# Editing a nanobody against a Chloroflexota LigA domain protein

The target is an extradiol ring-cleavage dioxygenase LigAB LigA subunit domain-containing protein from Chloroflexota.

Target sequence: MSVYAIHKLLWLSEEDSEFRARLQSDPEEAMKGFAFTAEEVQALRNGDVHTLHQWGVSNFLMRVMPMHGLFGMTNETYRERIGKESPRLQV

Starting nanobody (both chains are numbered sequentially): QVQLQESGGGLVQAGGSLRLSCAASGYTFSSASNGWYRQAPGKEREFVAAIDSDGVIFYADSVKGRFTISRDNAKNTVYLQMNSLKPEDTAVYYCAAIPSEYDPDLYWGQGTQVTVSS

Co-folded model of the target and the binder:
């Protein structure tokens, strides 16, 4: 399983202010530029950091979701959703 | 109580190398993610490199191939080896930590100056 596209989207949201604004205002359109599976789109759309963490998405990149309000995330929803028993999937 | 102390910054000529260290305390180092950010004068702080608790590493495109992040769990220390330095690498470098994989809170060190002269 590769999380590269998810990492790239999150990295761009920090590096590229125009992409970040587009992701904040029209996340569905912004995601179309990536080769996401339906499961990946659903996890991002729902701010499902539990599943993203299980897939191996880096904490440093996932933190940008609440930092910039991506997909409606806040620090509080991040803490609620991530789950204390959210082990990473084997690679 | 989280404490991050950077060291190893300084003045170096272009093409040279520096190794930054960040000594960490106040959290379970082996369970945490650590990284480096930098901030040049008049610019926003930007991501450089990170290593998570599973040893997964990623780099900003601008430093990939030149910088290497590593860590030593026995010493509670994260390192940034910087090779082939360029004047545009001049910045204050900050060690950063996310002590818990279950919490988005990020902690910063005081920063160490790296100056690359031509």
């Amino acid at each position: 399983m590769s999380v590269y596209a998810i990492h790239k989207l999150l990295w761009l949201s920090e590096e590229d202010s125009e992409f970040r604004a587009r992701l904040q205002s029209d996340p569905e359109e912004a995601m179309k530029g990536f080769a996401f599976t339906a499961e990946e789109v659903q996890a991002l759309r729902n701010g499902d950091v539990h599943t993203l963490h299980q897939w191996g998405v880096s904490n440093f990149l996932m933190r940008v979701m609440p930092m910039h309000g991506l997909f409606g995330m806040t620090n509080e929803t991040y803490r609620e959703r991530i789950g204390k028993e959210s082990p990473r999937l084997q690679v | 109580q989280v404490q991050l102390q950077e060291s190893g910054g300084g003045l170096v000529q272009a093409g040279g190398s520096l190794r930054l260290s960040c000594a960490a305390s106040g959290y379970t180092f082996s369970s945490a993610s650590n990284g480096w950010y930098r901030q040049a004068p008049g610019k926003e702080r930007e991501f450089v490199a990170a290593i998570d608790s599973d040893g997964v590493i990623f780099y900003a495109d601008s430093v990939k191939g030149r910088f290497t992040i590593s860590r030593d769990n026995a010493k509670n220390t994260v390192y940034l080896q910087m090779n082939s330095l360029k004047p545009e690498d001049t910045a204050v470098y900050y060690c950063a930590a996310i002590p818990s994989e279950y919490d988005p809170d990020l902690y910063w060190g005081q920063g160490t100056q790296v100056t690359v002269s031509s």

Nothing here is measured: every structure and every effect on binding is a model's prediction.

## p.Asp103Leu and p.Leu106Phe

In the binder's CDR3, Asp103 forms a salt bridge with target Arg79, and Leu106 rests on target Phe60 and Arg63. Would you expect these edits to loosen the binder's hold?

Result: No, the predicted hold is about the same, and the starting design remains the incumbent. Leu103 touches Arg79 without a salt bridge, Phe106 also reaches target Met67, and binder Glu101 loses a hydrogen bond to target His53. Added packing may offset the lost polar contacts.

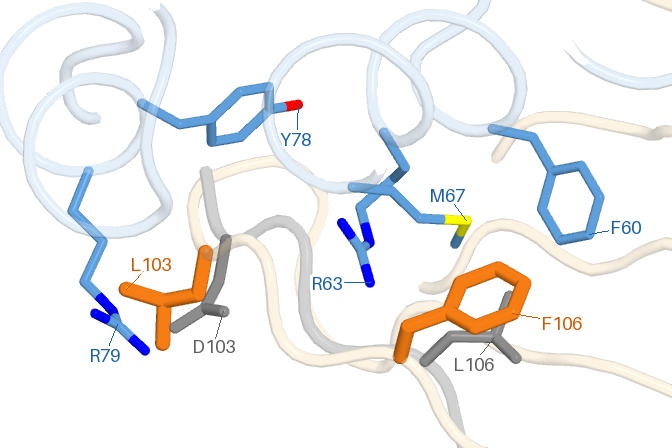
p.Leu106Phe and p.Asp103Leu near target Phe60, Arg63, Met67 and Arg79, with old side chains gray, new ones orange and target residues blue. Here and below, any dashes link polar atoms that lie close in one sampled model; the text goes by what most predictions agree on, which may be fewer bonds.

## p.Asp54Gln, p.Ala97Leu and p.Ile98Arg

Asp54 in CDR2 pairs with target Arg88. In CDR3, Ala97 has no steady contact, while Ile98 meets target Asn59, Phe60 and Arg63. Could you tell me whether this variant improves affinity?

Result: No, predicted affinity drops, and the incumbent stays. The model cannot place the variant confidently. Removing a salt bridge and putting a positive charge near target Arg63 are both plausible causes.

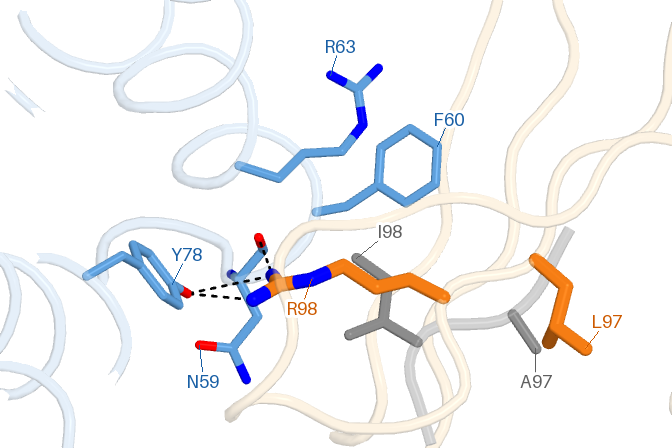
p.Ile98Arg and p.Ala97Leu with target Asn59, Phe60, Arg63 and Tyr78.

## p.Asp52Ala

Asp52 in CDR2 makes no steady contact with the target. True or false: the alanine variant binds less tightly than the incumbent?

Result: False; predicted binding is roughly equal, and the edit is not kept. Alanine makes no steady contact either, so the position seems to contribute little in this design.

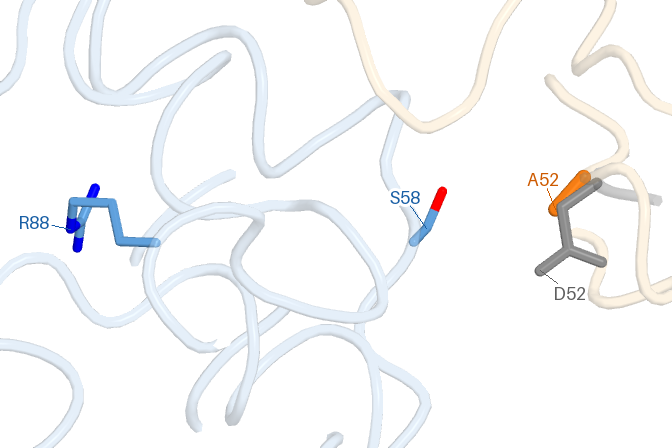
p.Asp52Ala with target Ser58 and Arg88.

## p.Phe58Trp, p.Tyr102Ala and p.Leu106Asn

Binder Phe58 in CDR2 lies against target Ser58, Phe60 and Leu61. In CDR3, Tyr102 covers target Ile82, Gly83 and Lys84, and Leu106 touches target Phe60 and Arg63. Is this variant likely to gain or lose affinity?

Result: It is predicted to lose a great deal and is set aside. No reliable pose emerges. Two edits strip away nonpolar surface and the third adds bulk, and any of them could be responsible.

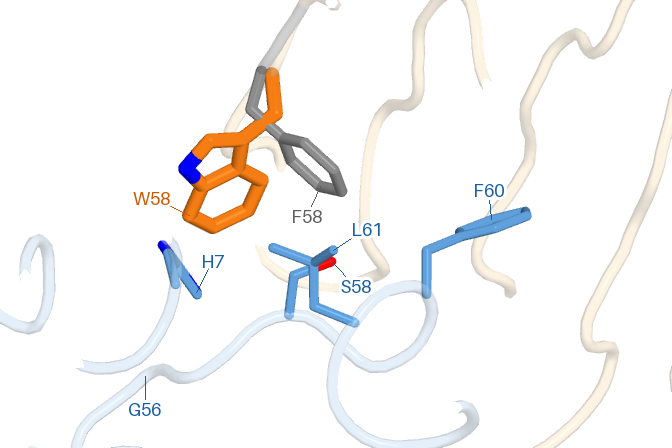
p.Phe58Trp, laid onto the earlier design's pose, with target His7, Ser58, Phe60 and Leu61.

## p.Ser33Asp and p.Ile98Val

Ser33 in CDR1 touches target Phe60, as does Ile98, which also meets target Asn59 and Arg63. Would you expect this pair to loosen the hold?

Result: No, it is predicted to tighten it greatly, and the variant becomes the incumbent. Asp33 hydrogen-bonds to the backbone of Asn59 and Phe60, while Val98 touches only Phe60. Binder framework residues Glu44 and Glu46 now reach target Glu15, and Phe47 reaches target Leu61. A carboxylate suits the exposed backbone NH groups at the start of a helix, and valine may leave it room, but the credit cannot be divided.

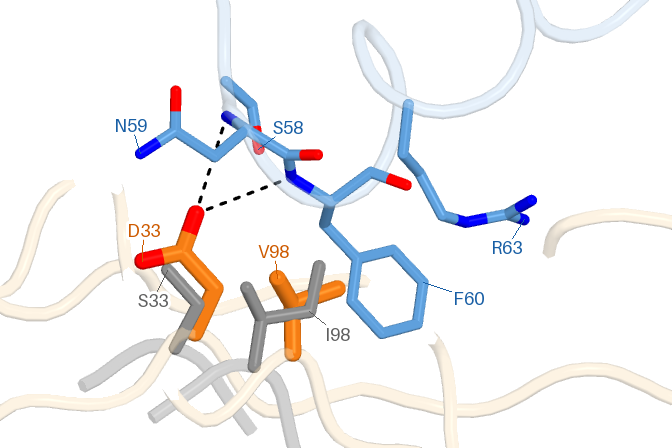
p.Ser33Asp and p.Ile98Val with target Ser58, Asn59, Phe60 and Arg63.

## p.Glu101Leu

Glu101 in CDR3 leans on target His53. Can you say whether leucine here improves affinity?

Result: No, computed affinity falls, so Glu101 stays. Leucine keeps the His53 contact, adds target Ile82 and makes a backbone hydrogen bond to target Tyr78. However, binder Asp105 loses its salt bridge to target Arg79, which suggests that the loop shifts at a net cost.

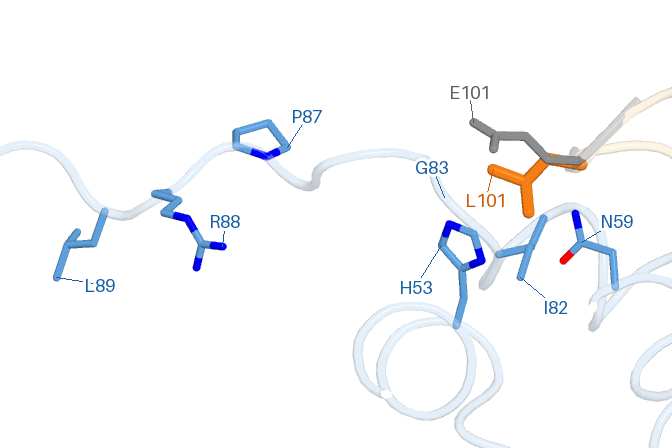
p.Glu101Leu with target His53, Asn59, Ile82 and Arg88.

## p.Phe58Leu, p.Glu101Leu and p.Pro104Tyr

Binder Phe58 now touches target His7 and Ser58, and Glu101 touches target His53. Pro104 in CDR3 nestles among target Arg63, Pro66, Asn75, Tyr78 and Arg79. True or false: this variant binds less tightly than the incumbent?

Result: True, it is modelled to bind far less tightly and is dropped. Leu58 meets target His7, Trp11 and Leu61, and Leu101 stays on His53. Tyr104 hydrogen-bonds to Arg79 but keeps only that residue and Asn75 as neighbours, and binder Asp103 and Asp105 both lose their bridges to Arg79. Tyrosine may fit proline's niche poorly, although p.Glu101Leu is already unfavorable alone.

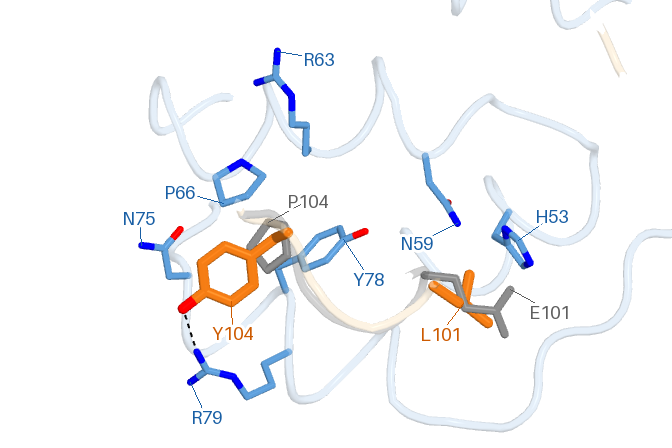
p.Pro104Tyr and p.Glu101Leu with target His53, Arg63, Pro66, Asn75, Tyr78 and Arg79.

## p.Ala50Ser

Ala50 in CDR2 sits against target Phe60. Is the serine variant likely to gain or lose affinity?

Result: A large loss is predicted, and alanine stays. Serine still touches Phe60, but binder Tyr37 and Glu44 lose their packing against target Glu14 and Glu15, respectively. Burying a hydroxyl against the aromatic ring probably costs it its water without supplying a good hydrogen-bond partner.

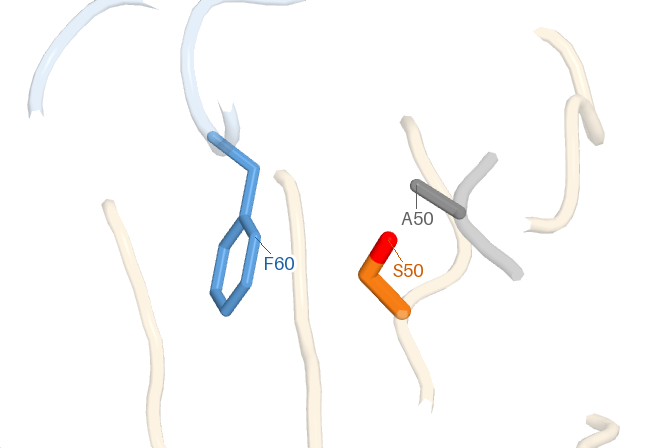
p.Ala50Ser beside target Phe60.

## p.Ser31Thr and p.Val98Gln

Ser31 in CDR1 has no steady contact, and Val98 rests on target Phe60. Would you expect these edits to loosen the hold?

Result: Yes, the predicted hold loosens, and neither is kept. Thr31 also lacks steady contact. Gln98 touches target Asn59 and Phe60 and hydrogen-bonds to the Phe60 backbone, while binder Asp33 loses both of its backbone bonds. Glutamine may be competing with aspartate for the same site.

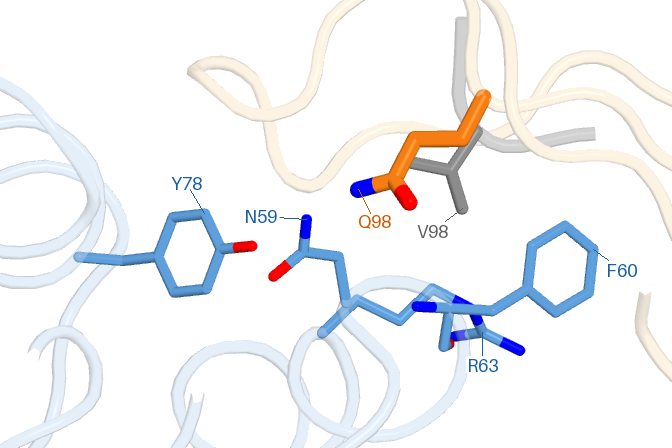
p.Val98Gln with target Asn59, Phe60, Arg63 and Tyr78.

## p.Asp33Glu, p.Phe58Gln and p.Tyr59Arg

Asp33 binds the backbone of target Asn59 and Phe60. In CDR2, Phe58 touches target His7 and Ser58, and Tyr59 grazes target Trp11. Could you tell me whether this trio improves affinity?

Result: Yes, predicted affinity improves, making this the incumbent. Glu33 hydrogen-bonds to target Ser58 and the Asn59 backbone, Gln58 hydrogen-bonds to His7, and Arg59 only brushes Trp11. Binder Arg45 gains a salt bridge to target Glu14, though it also approaches the like charge of target Arg63. The new polar contacts may help, but this variant singles out no edit.

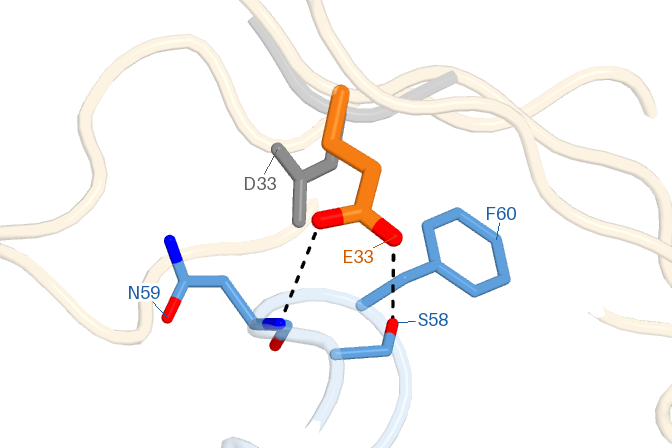
p.Asp33Glu with target Ser58, Asn59 and Phe60.

## p.Gly35Ser and p.Tyr102Phe

Gly35 in CDR1 is just within reach of target Phe60, and Tyr102 lies on target Ile82 and Gly83. True or false: this variant binds less tightly than the incumbent?

Result: True, predicted binding is far weaker, and the incumbent stands. The pose is too uncertain to supply contacts. A side chain at position 35 might crowd Phe60, but loss of the tyrosine hydroxyl could also matter.

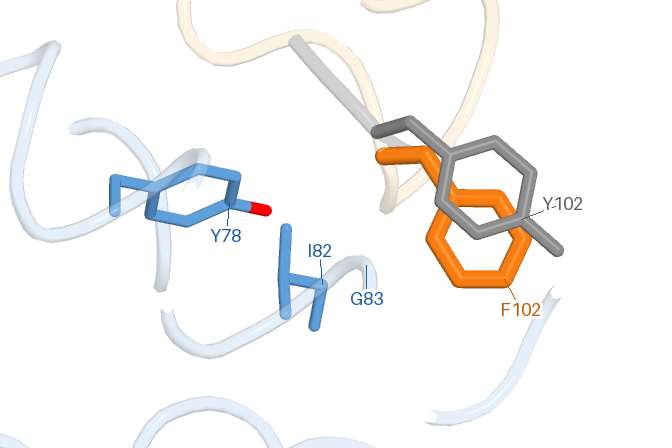
p.Tyr102Phe with target Tyr78, Ile82 and Gly83.

## p.Glu33Asp and p.Arg59Tyr

Glu33 bonds to target Ser58 and Asn59 and touches target Phe60, while Arg59 skims target Trp11. Is restoring the earlier residues likely to gain or lose affinity?

Result: A gain is predicted, and this variant takes over. Asp33 stays on Phe60 and now forms a salt bridge with target Lys84, while Tyr59 grazes Trp11. Binder Phe47 gains a backbone hydrogen bond to target Glu15, and binder Arg45 loses both its attractive and its repulsive pairing.

Only p.Phe58Gln now separates this design from the one made by p.Ser33Asp and p.Ile98Val, so that edit is favorable by itself.

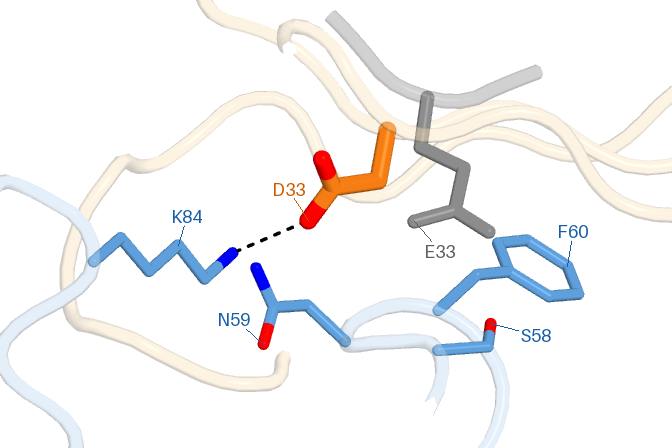
p.Glu33Asp with target Ser58, Asn59, Phe60 and Lys84.

## p.Asp52Val

In the incumbent, Asp52 touches target Ser58 and Asn59, hydrogen-bonds to the backbone of target Asn59 and Phe60, and pairs with target Arg88. Would you expect valine to loosen the hold?

Result: Yes, the computed hold loosens sharply, so Asp52 stays. The model finds no dependable pose. Alanine is tolerated in the starting design, where Asp52 is idle, but aspartate has since acquired polar contacts that valine cannot make. Valine's branching may add to the problem.

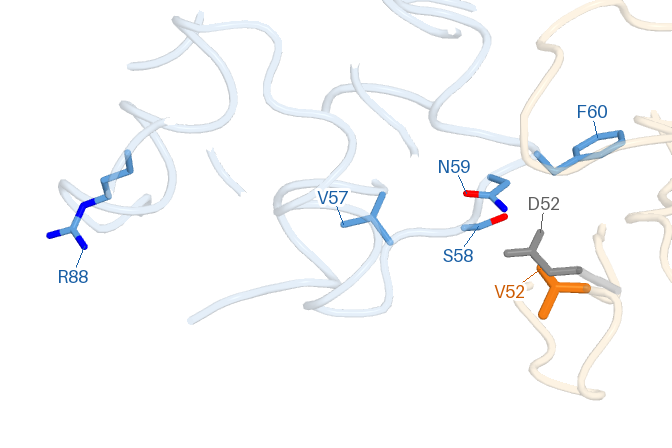
p.Asp52Val with target Ser58, Asn59, Phe60 and Arg88.

## p.Gln58Ala

Binder Gln58 hydrogen-bonds to target His7 and lies against both it and target Trp11. Can you say whether alanine improves affinity?

Result: Yes, modelled affinity rises, and the edit is carried forward. Ala58 touches only His7, and binder Glu44 loses contacts with target Glu15 and Ser17. The contacts do not explain the gain. The progression from phenylalanine to glutamine to alanine suggests that less bulk lets the surfaces settle together.

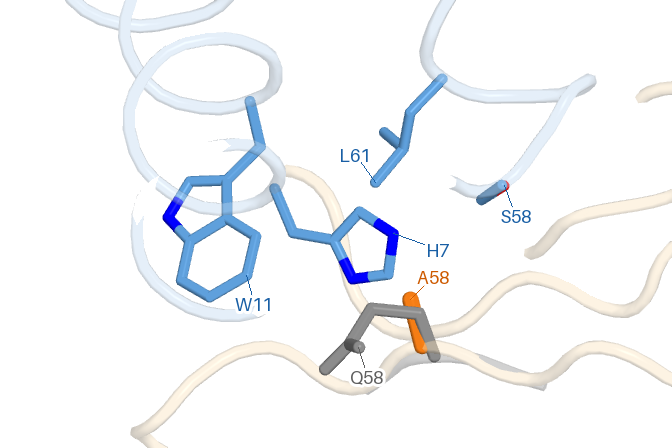
p.Gln58Ala with target His7, Trp11, Ser58 and Leu61.

## p.Asp33Arg and p.Pro104Asp

Asp33 touches target Phe60 and pairs with target Lys84. Pro104 fits against target Arg63, Pro66, Asn75 and Tyr78. True or false: this variant binds less tightly than the incumbent?

Result: True, it is expected to bind much less tightly and is discarded. It cannot be positioned with confidence. Arg33 could repel Lys84, and Asp104 gives up proline's rigid, nonpolar ring; either might suffice.

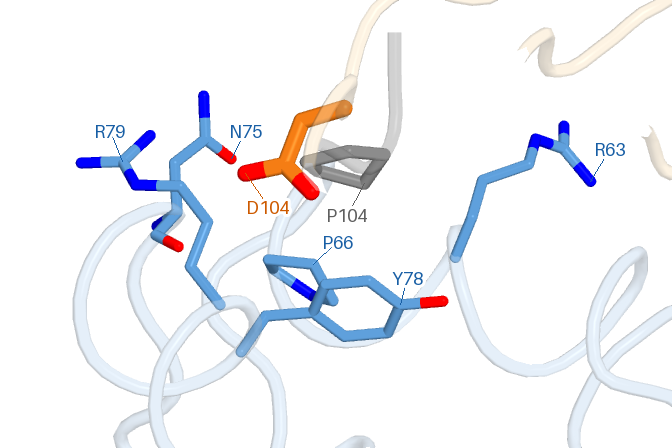
p.Pro104Asp, laid onto the earlier design's pose, with target Arg63, Pro66, Asn75, Tyr78 and Arg79.

## p.Asp52Glu and p.Asp103Ser

Asp52 engages target Ser58, Asn59, Phe60 and Arg88, and Asp103 pairs with target Arg79. Is this variant likely to gain or lose affinity?

Result: It is predicted to lose affinity, and the incumbent stays. Glu52 preserves aspartate's contacts and adds a hydrogen bond to Ser58. Ser103 merely brushes target Tyr78, and binder Ser100 loses its backbone hydrogen bond to target Lys84. The missing Arg79 bridge may contribute, but p.Asp103Leu with p.Leu106Phe loses it at no net cost in the starting design, so the cause is uncertain.

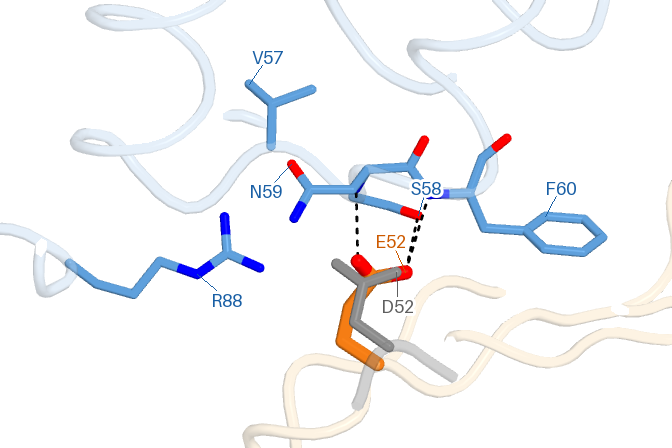
p.Asp52Glu with target Ser58, Asn59, Phe60 and Arg88.

## The final design

The best design carries p.Ser33Asp, p.Phe58Ala and p.Ile98Val. It is predicted to bind far better than the start, with a confidently modelled interface.

Final sequence: QVQLQESGGGLVQAGGSLRLSCAASGYTFSSADNGWYRQAPGKEREFVAAIDSDGVIAYADSVKGRFTISRDNAKNTVYLQMNSLKPEDTAVYYCAAVPSEYDPDLYWGQGTQVTVSS

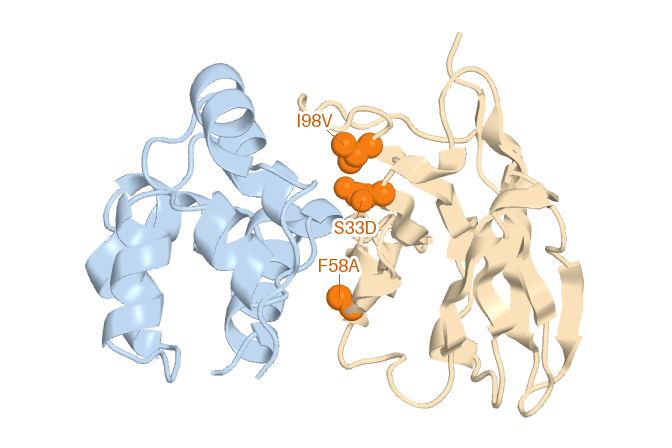
The final complex, with the target pale blue, the binder pale orange and side chains that differ from the start as orange spheres.

## What does this target want from a binder?

The predictions favor a close, largely nonpolar cradle for target Phe60, built from binder Tyr37, Phe47, Ala50, Ala96, Val98 and Leu106. Around it they favor acidic side chains: binder Asp33 facing target Lys84, Asp52 and Asp54 facing target Arg88, and Asp103 facing target Arg79. Asp52 also binds the backbone of target Asn59 and Phe60.

Binder position 58, opposite target His7, does best with a small side chain, and Pro104 appears well matched to the niche by target Pro66 and Tyr78. The framework contributes too, with binder Tyr37 bonding to target Glu14 and Arg63 and binder Asp61 pairing with target Lys8, although neither is tested by an edit.

The clearest edits to avoid are serine at binder position 50, leucine at 101, and valine at 52 once that position is engaged. Combined edits also suggest caution with arginine at 33, long polar side chains at 98, any side chain at 35 and replacement of Pro104. Overall, the predictions favor a snug fit around target Phe60 and well-placed negative charge over simply adding contacts.